# Designing a nanobody against a DUF4145 domain protein

The target is a DUF4145 domain-containing protein from Actinomycetes.

Target sequence: MTPIVQVREDFGSGYEADRPGIYYPSPRRISLAVPRDIRAEFSEARKCFEAKAYRAAVVMVRRTLEGTCVDQGATKRNLAANLQEMKESGKIDGVLAEWADLLRIAGNAGAHFGKEVSAQDAEDALDFAEALIDHIYVLRARFGEFKARHQPSTKDA

Starting nanobody, numbered sequentially along the chain: QVQLAESGGGLVQPGGSLRLSCSASGGIDRLSYVGWYRQAPGKQRELVASIFSGWPDFTNYADSVKGRFTISRDNVEKRVYLEMNNLKPEDTAVYYCNAFRKGTIYWGQGTQVTVSS

Predicted structure:
């Protein structure tokens, strides 16, 4: 039997569910492993995109990532420092930190005066954010499981 | 579906140069993010260079390769290149192309780069 994740074809993939105007047996959803308030922030970013407010959409993607850092225990005053703290504490690895930093930069570009954000840029930012959020929460669960198998609870007390 | 193919690896002497290429097939309409990663035996996979061709355009490099490696893209051929100059034995690794499109992360099969006398 394939794992439940493979049965659902990784709901975050987008190949079956993400295209506008395509009807599906169920609506596309962000993983329930993502906390409700993070899902709400991302939903706001999606609303901005649907309203063609593309600068606002990428800024809301940055807000969503900041909320993710806070949920993961980061305490610094800016997103770059929070991402570095998360990398050093093992909450994200170097690949995920690179993607998060790219999203931070893209969100900052949307806030700069005189800079334009295309629909494609906003869509890509949303797609990155959704994938990063899923990987952060799913990847962390897998890493914790791996460590438990290789380090039998030396710190459980 | 989308498949990534790396090419351009091989054996080269220290101080030499190689150019890696990453191409996408299978009907992908655009590549906004492409990263080059490498993994040496016994080490974790690490970022080498990345390019984000959207708004804003930018590139990023690992400190160990700055000034020696250059990432670029060819929009007409839908390829991303990694030009590697002044190669050192510590650059020996399998190099992987990584791309992202529409909620899916793609990895290539890897190409071996070996820098040895």
């Amino acid at each position: 039997m394939t794992p439940i994740v493979q049965v659902r074809e990784d709901f975050g993939s987008g190949y079956e569910a993400d295209r506008p105007g395509i009807y599906y047996p169920s609506p596309r959803r962000i993983s329930l492993a993502v906390p409700r308030d993070i899902r709400a922030e991302f939903s706001e970013a999606r609303k901005c995109f649907e309203a063609k407010a593309y600068r606002a959409a990428v800024v809301m993607v940055r807000r969503t990532l900041e909320g993710t850092c806070v949920d993961q225990g980061a305490t610094k005053r800016n997103l770059a420092a929070n991402l570095q703290e998360m990398k050093e504490s093992g909450k994200i690895d170097g690949v995920l930190a690179e993607w998060a930093d790219l999203l931070r930069i893209a969100g900052n570009a949307g806030a700069h005066f005189g800079k334009e954000v295309s629909a494609q840029d906003a869509e890509d930012a949303l797609d990155f954010a959704e994938a990063l959020i899923d990987h952060i929460y799913v990847l962390r669960a897998r890493f914790g499981e791996f460590k438990a198998r290789h380090q039998p609870s030396t710190k459980d007390a | 579906q989308v498949q990534l193919a790396e090419s351009g690896g091989g054996l080269v002497q220290p101080g030499g140069s190689l150019r890696l290429s990453c191409s996408a097939s299978g009907g992908i309409d655009r590549l906004s993010y492409v990263g080059w990663y490498r993994q040496a035996p016994g080490k974790q996979r690490e970022l080498v260079a990345s390019i984000f061709s959207g708004w804003p355009d930018f590139t990023n490099y690992a400190d160990s390769v700055k000034g020696r490696f250059t990432i670029s893209r060819d929009n007409v051929e839908k390829r991303v290149y990694l030009e590697m100059n002044n190669l050192k034995p510590e650059d020996t690794a399998v190099y992987y192309c990584n791309a992202f499109r529409k909620g899916t992360i793609y990895w290539g099969q890897g190409t071996q780069v070996t820098v040895s006398s």

Every structure and every effect on binding here comes from computer prediction, not measurement.

## CDR3 and CDR1

What verdict would you give T104V, in CDR3, for binding the target?

Prediction: Neutral; binding is flat. T104 has no steady target contact, and valine only grazes target Y24. The pose shifts and binder W107 settles against target V95, without net benefit. The starting design remains the incumbent.

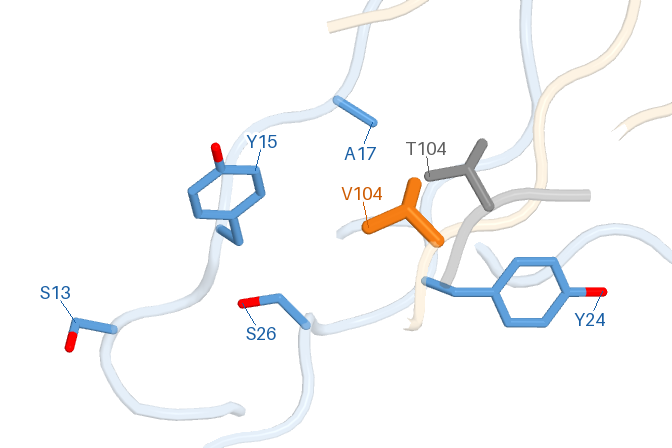
T104V near target Y15, Y24 and S26, with the old side chain gray, the new one orange and target residues blue. Only one of the repeated predictions is pictured each time, with dashes for its possible hydrogen bonds; the description keeps to bonds found in a majority of the models.

Evaluate R30F, in CDR1: better binder, worse binder, or equivalent?

Prediction: Worse binder. R30 rests on target Q120 and forms salt bridges with target E123 and D124. Phenylalanine cannot pair with these acids, and the variant has no reliable pose. At this stage, the interface seems to need that positive charge.

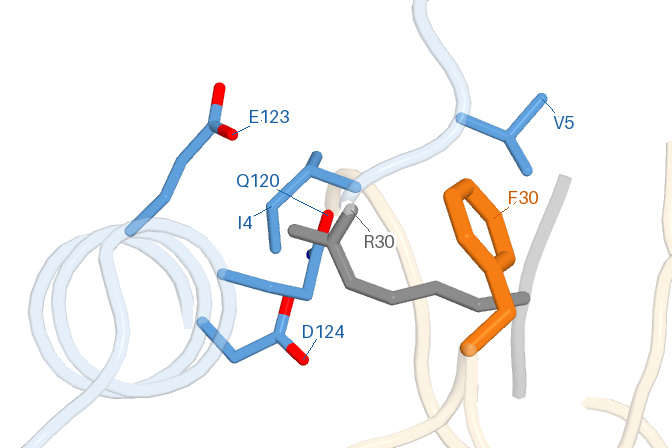
R30F with target Q120, E123 and D124.

Thinking about R30S together with S50G, in CDR2. Worth it?

Prediction: Probably not; binding is expected to fall. Serine gives up R30's salt bridges, while glycine removes the hydroxyl that hydrogen-bonds to target E98. No convincing complex emerges, and either loss could be responsible.

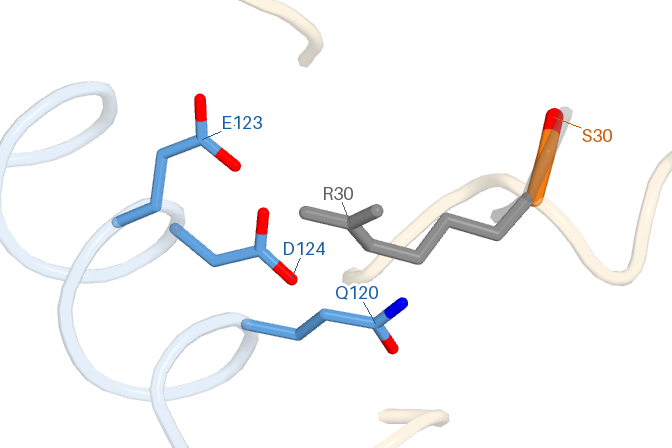
R30S laid onto the incumbent's pose, with target Q120, E123 and D124.

Would swapping the incumbent for the CDR3 variant G103E improve our hit?

Prediction: No, a setback. Binder G103 just brushes target G12 and D127, and with glutamate the pose becomes uncertain. A larger, negative side chain may crowd this spot or repel D127.

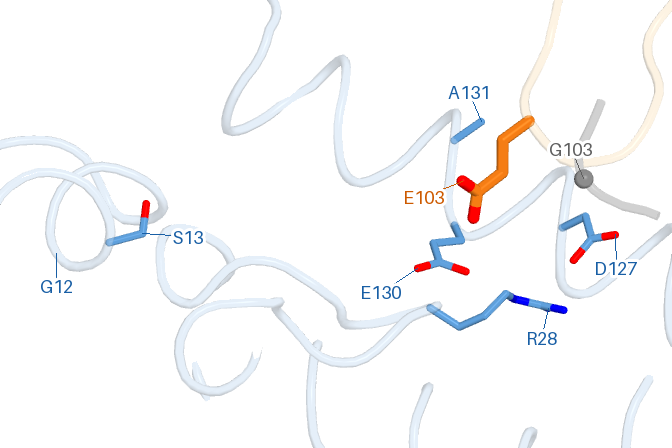
G103E with target G12, S13, D127 and E130.

How would you judge S32D, in CDR1, combined with Y106W, in CDR3?

Prediction: Unfavourable; binding goes down. S32 hydrogen-bonds to target D124, whereas binder Y106 has no steady contact. The variant has no dependable pose. Placing one aspartate against another is a plausible cause, though the tryptophan may contribute.

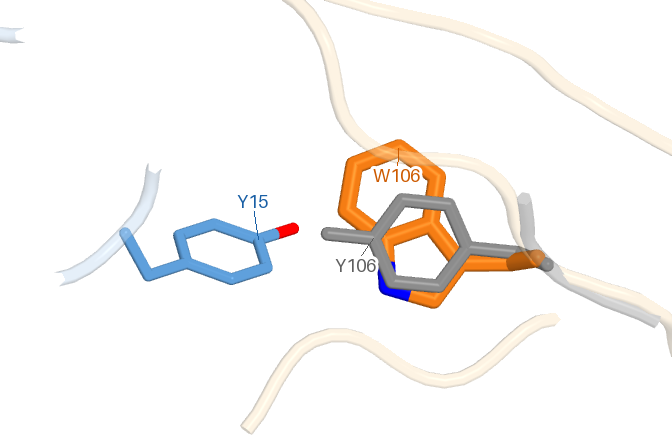
Y106W laid onto the incumbent's pose, with target Y15.

## CDR2 and its CDR1 neighbours

Is S32R with F58H, in CDR2, a better binder, a worse one, or equivalent?

Prediction: Better binder. Where serine offered one hydrogen bond to target D124, arginine lies against that residue and forms salt bridges with both it and target D121. H58 keeps the phenylalanine's packing on target L102 and I105.

The pose shifts, and binder R30 loses its salt bridges and its packing on target Q120. R32 appears to take over the acidic patch, although the gain belongs to the pair. This variant becomes the incumbent.

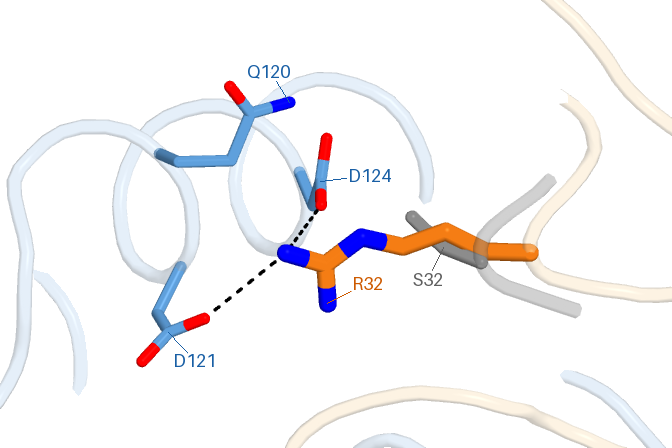
S32R with target Q120, D121 and D124.

Is P56A, in CDR2, worth making?

Prediction: Yes; a large gain in binding is expected. Proline packs against target I105, which alanine hardly reaches. But the pose shifts, and neighbouring binder W55 gains packing on target L102 and I105, plus a hydrogen bond to the L102 backbone.

Removing proline's rigid ring probably lets the loop seat the tryptophan better, so a mutation can pay off through its neighbour. P56A is carried forward.

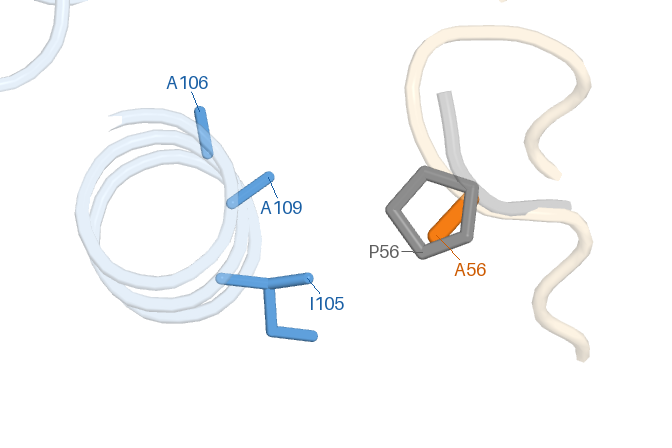
P56A with target I105, A106 and A109.

Would replacing the incumbent with G54V, in the same loop, improve our hit?

Prediction: No, a major setback. G54 makes only glancing contact with target D121, yet valine leaves the binder without a credible pose. Glycine needs little room and allows backbone angles that valine disfavours, and either property may help position W55.

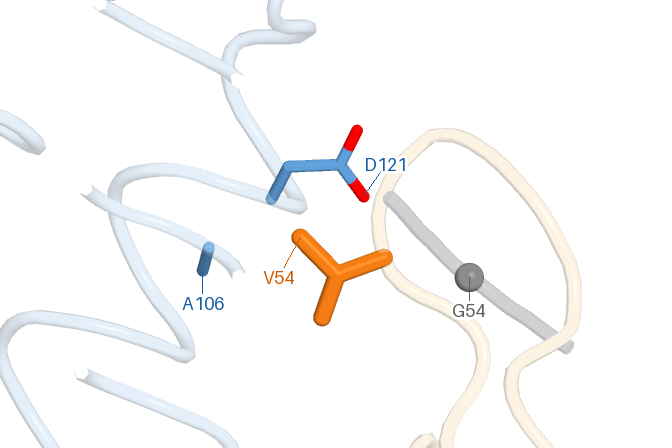
G54V with target A106 and D121.

What is the verdict on Y33W, in CDR1?

Prediction: Favourable; binding goes up. In the incumbent, Y33 sits against target E98 and L102. Tryptophan spreads across target V95, E98, W99 and F128 and hydrogen-bonds to E98. Its larger ring seems to cover this mostly hydrophobic helical surface more fully.

As the pose adjusts, binder L47 meets target V95 and binder H58 meets target E98, while binder I105 leaves target W99. Y33W joins the incumbent.

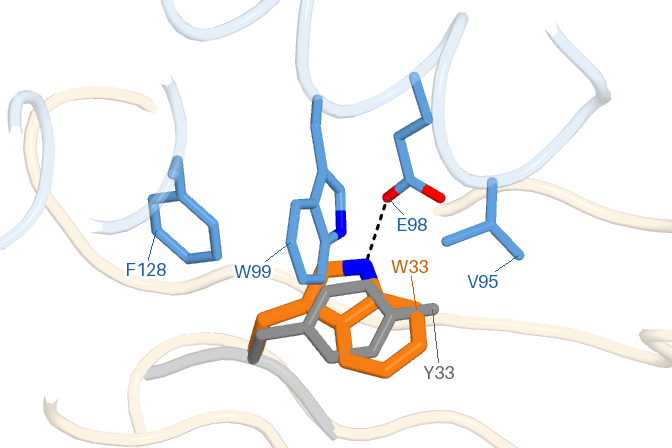
Y33W with target V95, E98, W99 and F128, the old binder laid onto the new pose.

Evaluate W55M, in CDR2: better, worse, or equivalent?

Prediction: A much worse binder. W55 now nestles among target L102, I105, A106, D121, D124, A125 and F128, and hydrogen-bonds to the L102 backbone. With methionine, no trustworthy pose is found. Hydrophobicity alone seems insufficient, since methionine lacks both the broad ring and its hydrogen-bond donor.

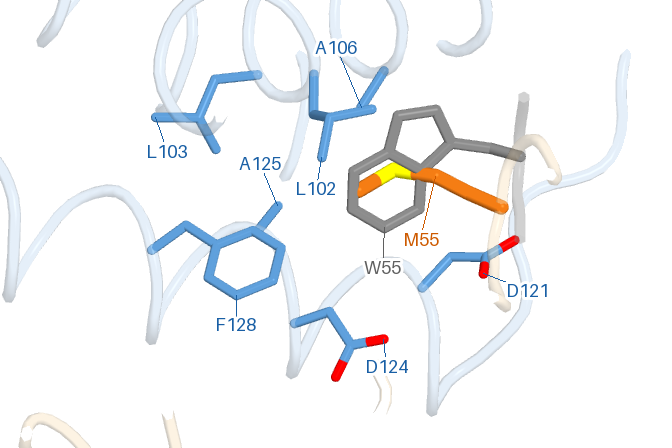
W55M with target L102, A106, D121, D124, A125 and F128.

## The rim and the aromatic core

Thinking about S53D in CDR2 with I105N in CDR3. Worth it?

Prediction: Probably, yes; binding is expected to rise. Neither binder position holds a steady target contact before or after, so their own contacts do not explain the gain.

In the shifted pose, binder R32 adds packing on target D121 and a hydrogen bond to the target Q120 backbone. Binder W33 picks up target L102 but loses its hydrogen bond to target E98. The benefit may be indirect, and both mutations are kept.

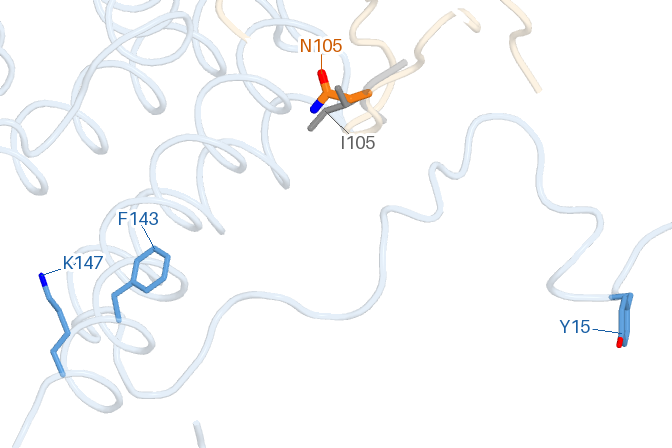
I105N with target Y15, F143 and K147.

Would a variant carrying W33Y and H58Y improve on the incumbent?

Prediction: No, a step back. Y33 retains target E98, W99 and L102 and hydrogen-bonds to E98, but loses the tryptophan's reach to target V95 and F128. Y58 keeps histidine's hydrogen bond to E98 and its contact with L102, trading packing on E98 for target I105.

The pose shifts, with gains and losses elsewhere. The smaller ring at 33 is a likely cause, given the earlier Y33W result, but H58Y may share the blame.

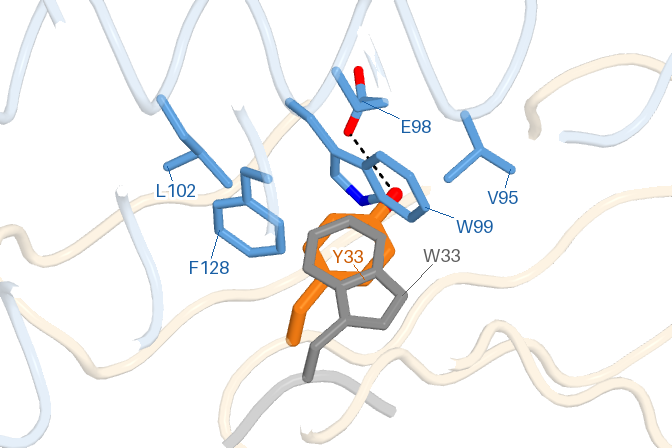
W33Y with target V95, E98, W99, L102 and F128.

## Around the target's acidic patch

What verdict would you give R32L in CDR1 plus R101K in CDR3?

Prediction: Strongly unfavourable; binding drops sharply. Leucine packs against target D124 and F128 but forfeits arginine's two salt bridges and its hydrogen bond to the target Q120 backbone. Binder position 101 only skims the target with either side chain.

The shifted pose also costs binder W33, W55 and N60 a contact each. Lost charge pairing at 32 is the likelier explanation, though this variant does not isolate it.

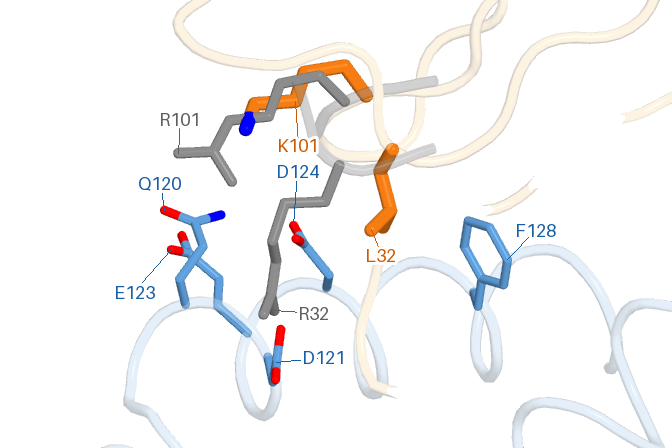
R32L and R101K with target Q120, D121, E123, D124 and F128.

Does W55D, in CDR2, make a better binder, a worse one, or an equivalent one?

Prediction: A far worse binder. The variant has no reliable pose. Aspartate removes the ring that fills the site between target L102 and F128, and brings negative charge near target D121 and D124. Since uncharged methionine also fares badly, losing the ring is probably damaging enough.

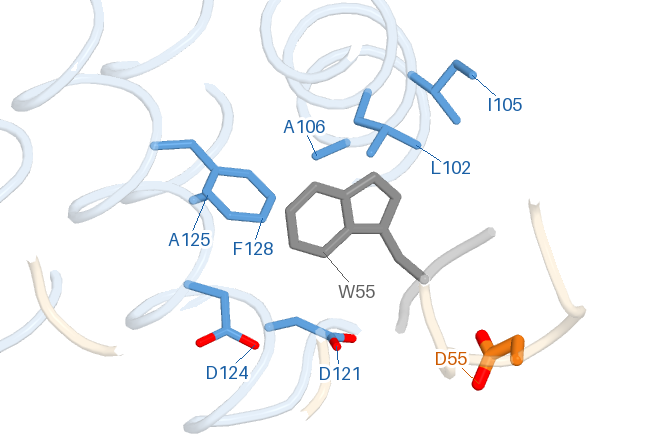
W55D laid onto the incumbent's pose, with target L102, I105, D121, D124 and F128.

How about R30H, in CDR1? Is it worthwhile?

Prediction: Not for binding; no real change is expected. Both arginine and histidine merely graze target Q120. Binder R32 loses its backbone hydrogen bond to that residue and its packing on target D121, but keeps its salt bridges.

Replacing R30 probably hurt earlier because it then paired with the acids, a job R32 now does. The incumbent stays.

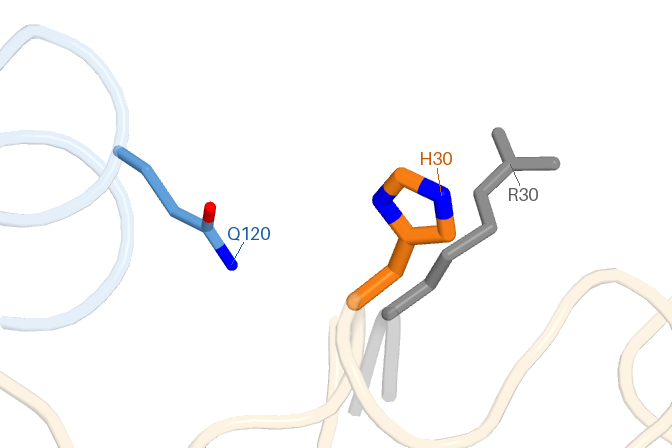
R30H with target Q120.

Would swapping the incumbent for the R32W variant improve our hit?

Prediction: No, a large setback. Like leucine, tryptophan lies against target D124 and F128, giving up arginine's salt bridges and backbone hydrogen bond. The pose shifts and binder R30 regains a salt bridge to target D124, while binder K102 loses its hold on target E123 and D127. Hydrophobic packing apparently cannot replace a well-placed positive charge here.

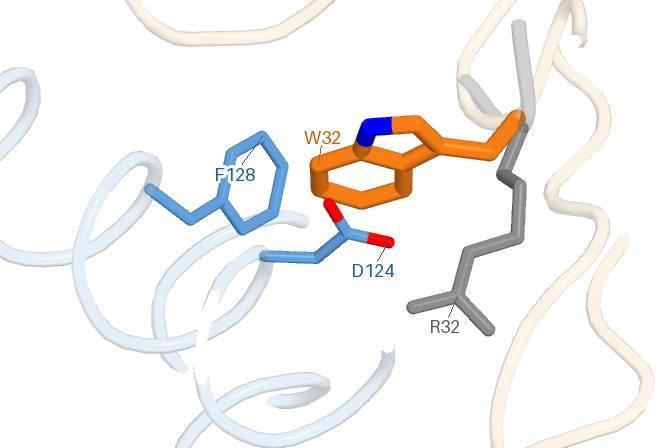
R32W with target D124 and F128, the old binder laid onto the new pose.

## What this target wants

The best design carries S32R, Y33W, S53D, P56A, F58H and I105N. It has a confidently modelled interface and is predicted to bind far better than the starting nanobody.

Final sequence: QVQLAESGGGLVQPGGSLRLSCSASGGIDRLRWVGWYRQAPGKQRELVASIFDGWADHTNYADSVKGRFTISRDNVEKRVYLEMNNLKPEDTAVYYCNAFRKGTNYWGQGTQVTVSS

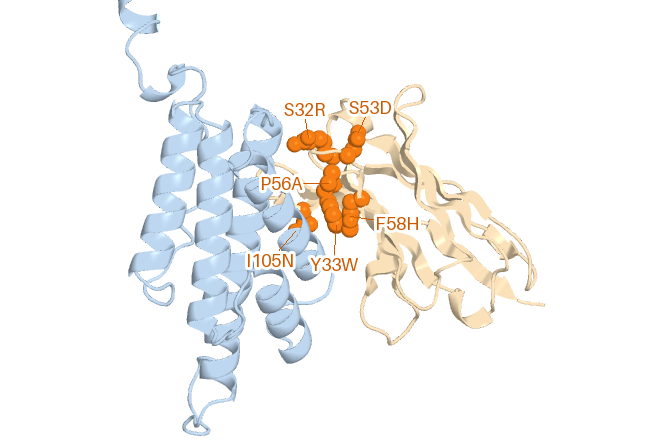
The whole final complex, with the target pale blue, the binder pale orange and side chains that differ from the start as orange spheres.

The predictions favour a binder that covers the target's hydrophobic helical surface with large aromatic rings and meets the adjoining acids with positive charge. Binder W55 fills the site around target L102, I105, A106 and F128, while binder W33 spans target V95, W99, L102 and F128. Binder L47, F52 and F100 add further packing.

For polar contacts, the predictions favour arginine at binder position 32, paired with target D121 and D124. Binder S50, H58 and N60 hydrogen-bond to target E98, and the backbone of binder K102 bonds to target D127. In CDR2, glycine at 54 and alanine at 56 seem to let W55 sit well.

The predictions argue against losing either tryptophan, replacing binder R32 with a hydrophobic residue, or adding bulk at binder position 54. Acidic side chains facing the target's acids also fare poorly, as at binder positions 55 and 103, although aspartate is accommodated at 53, which makes no steady contact.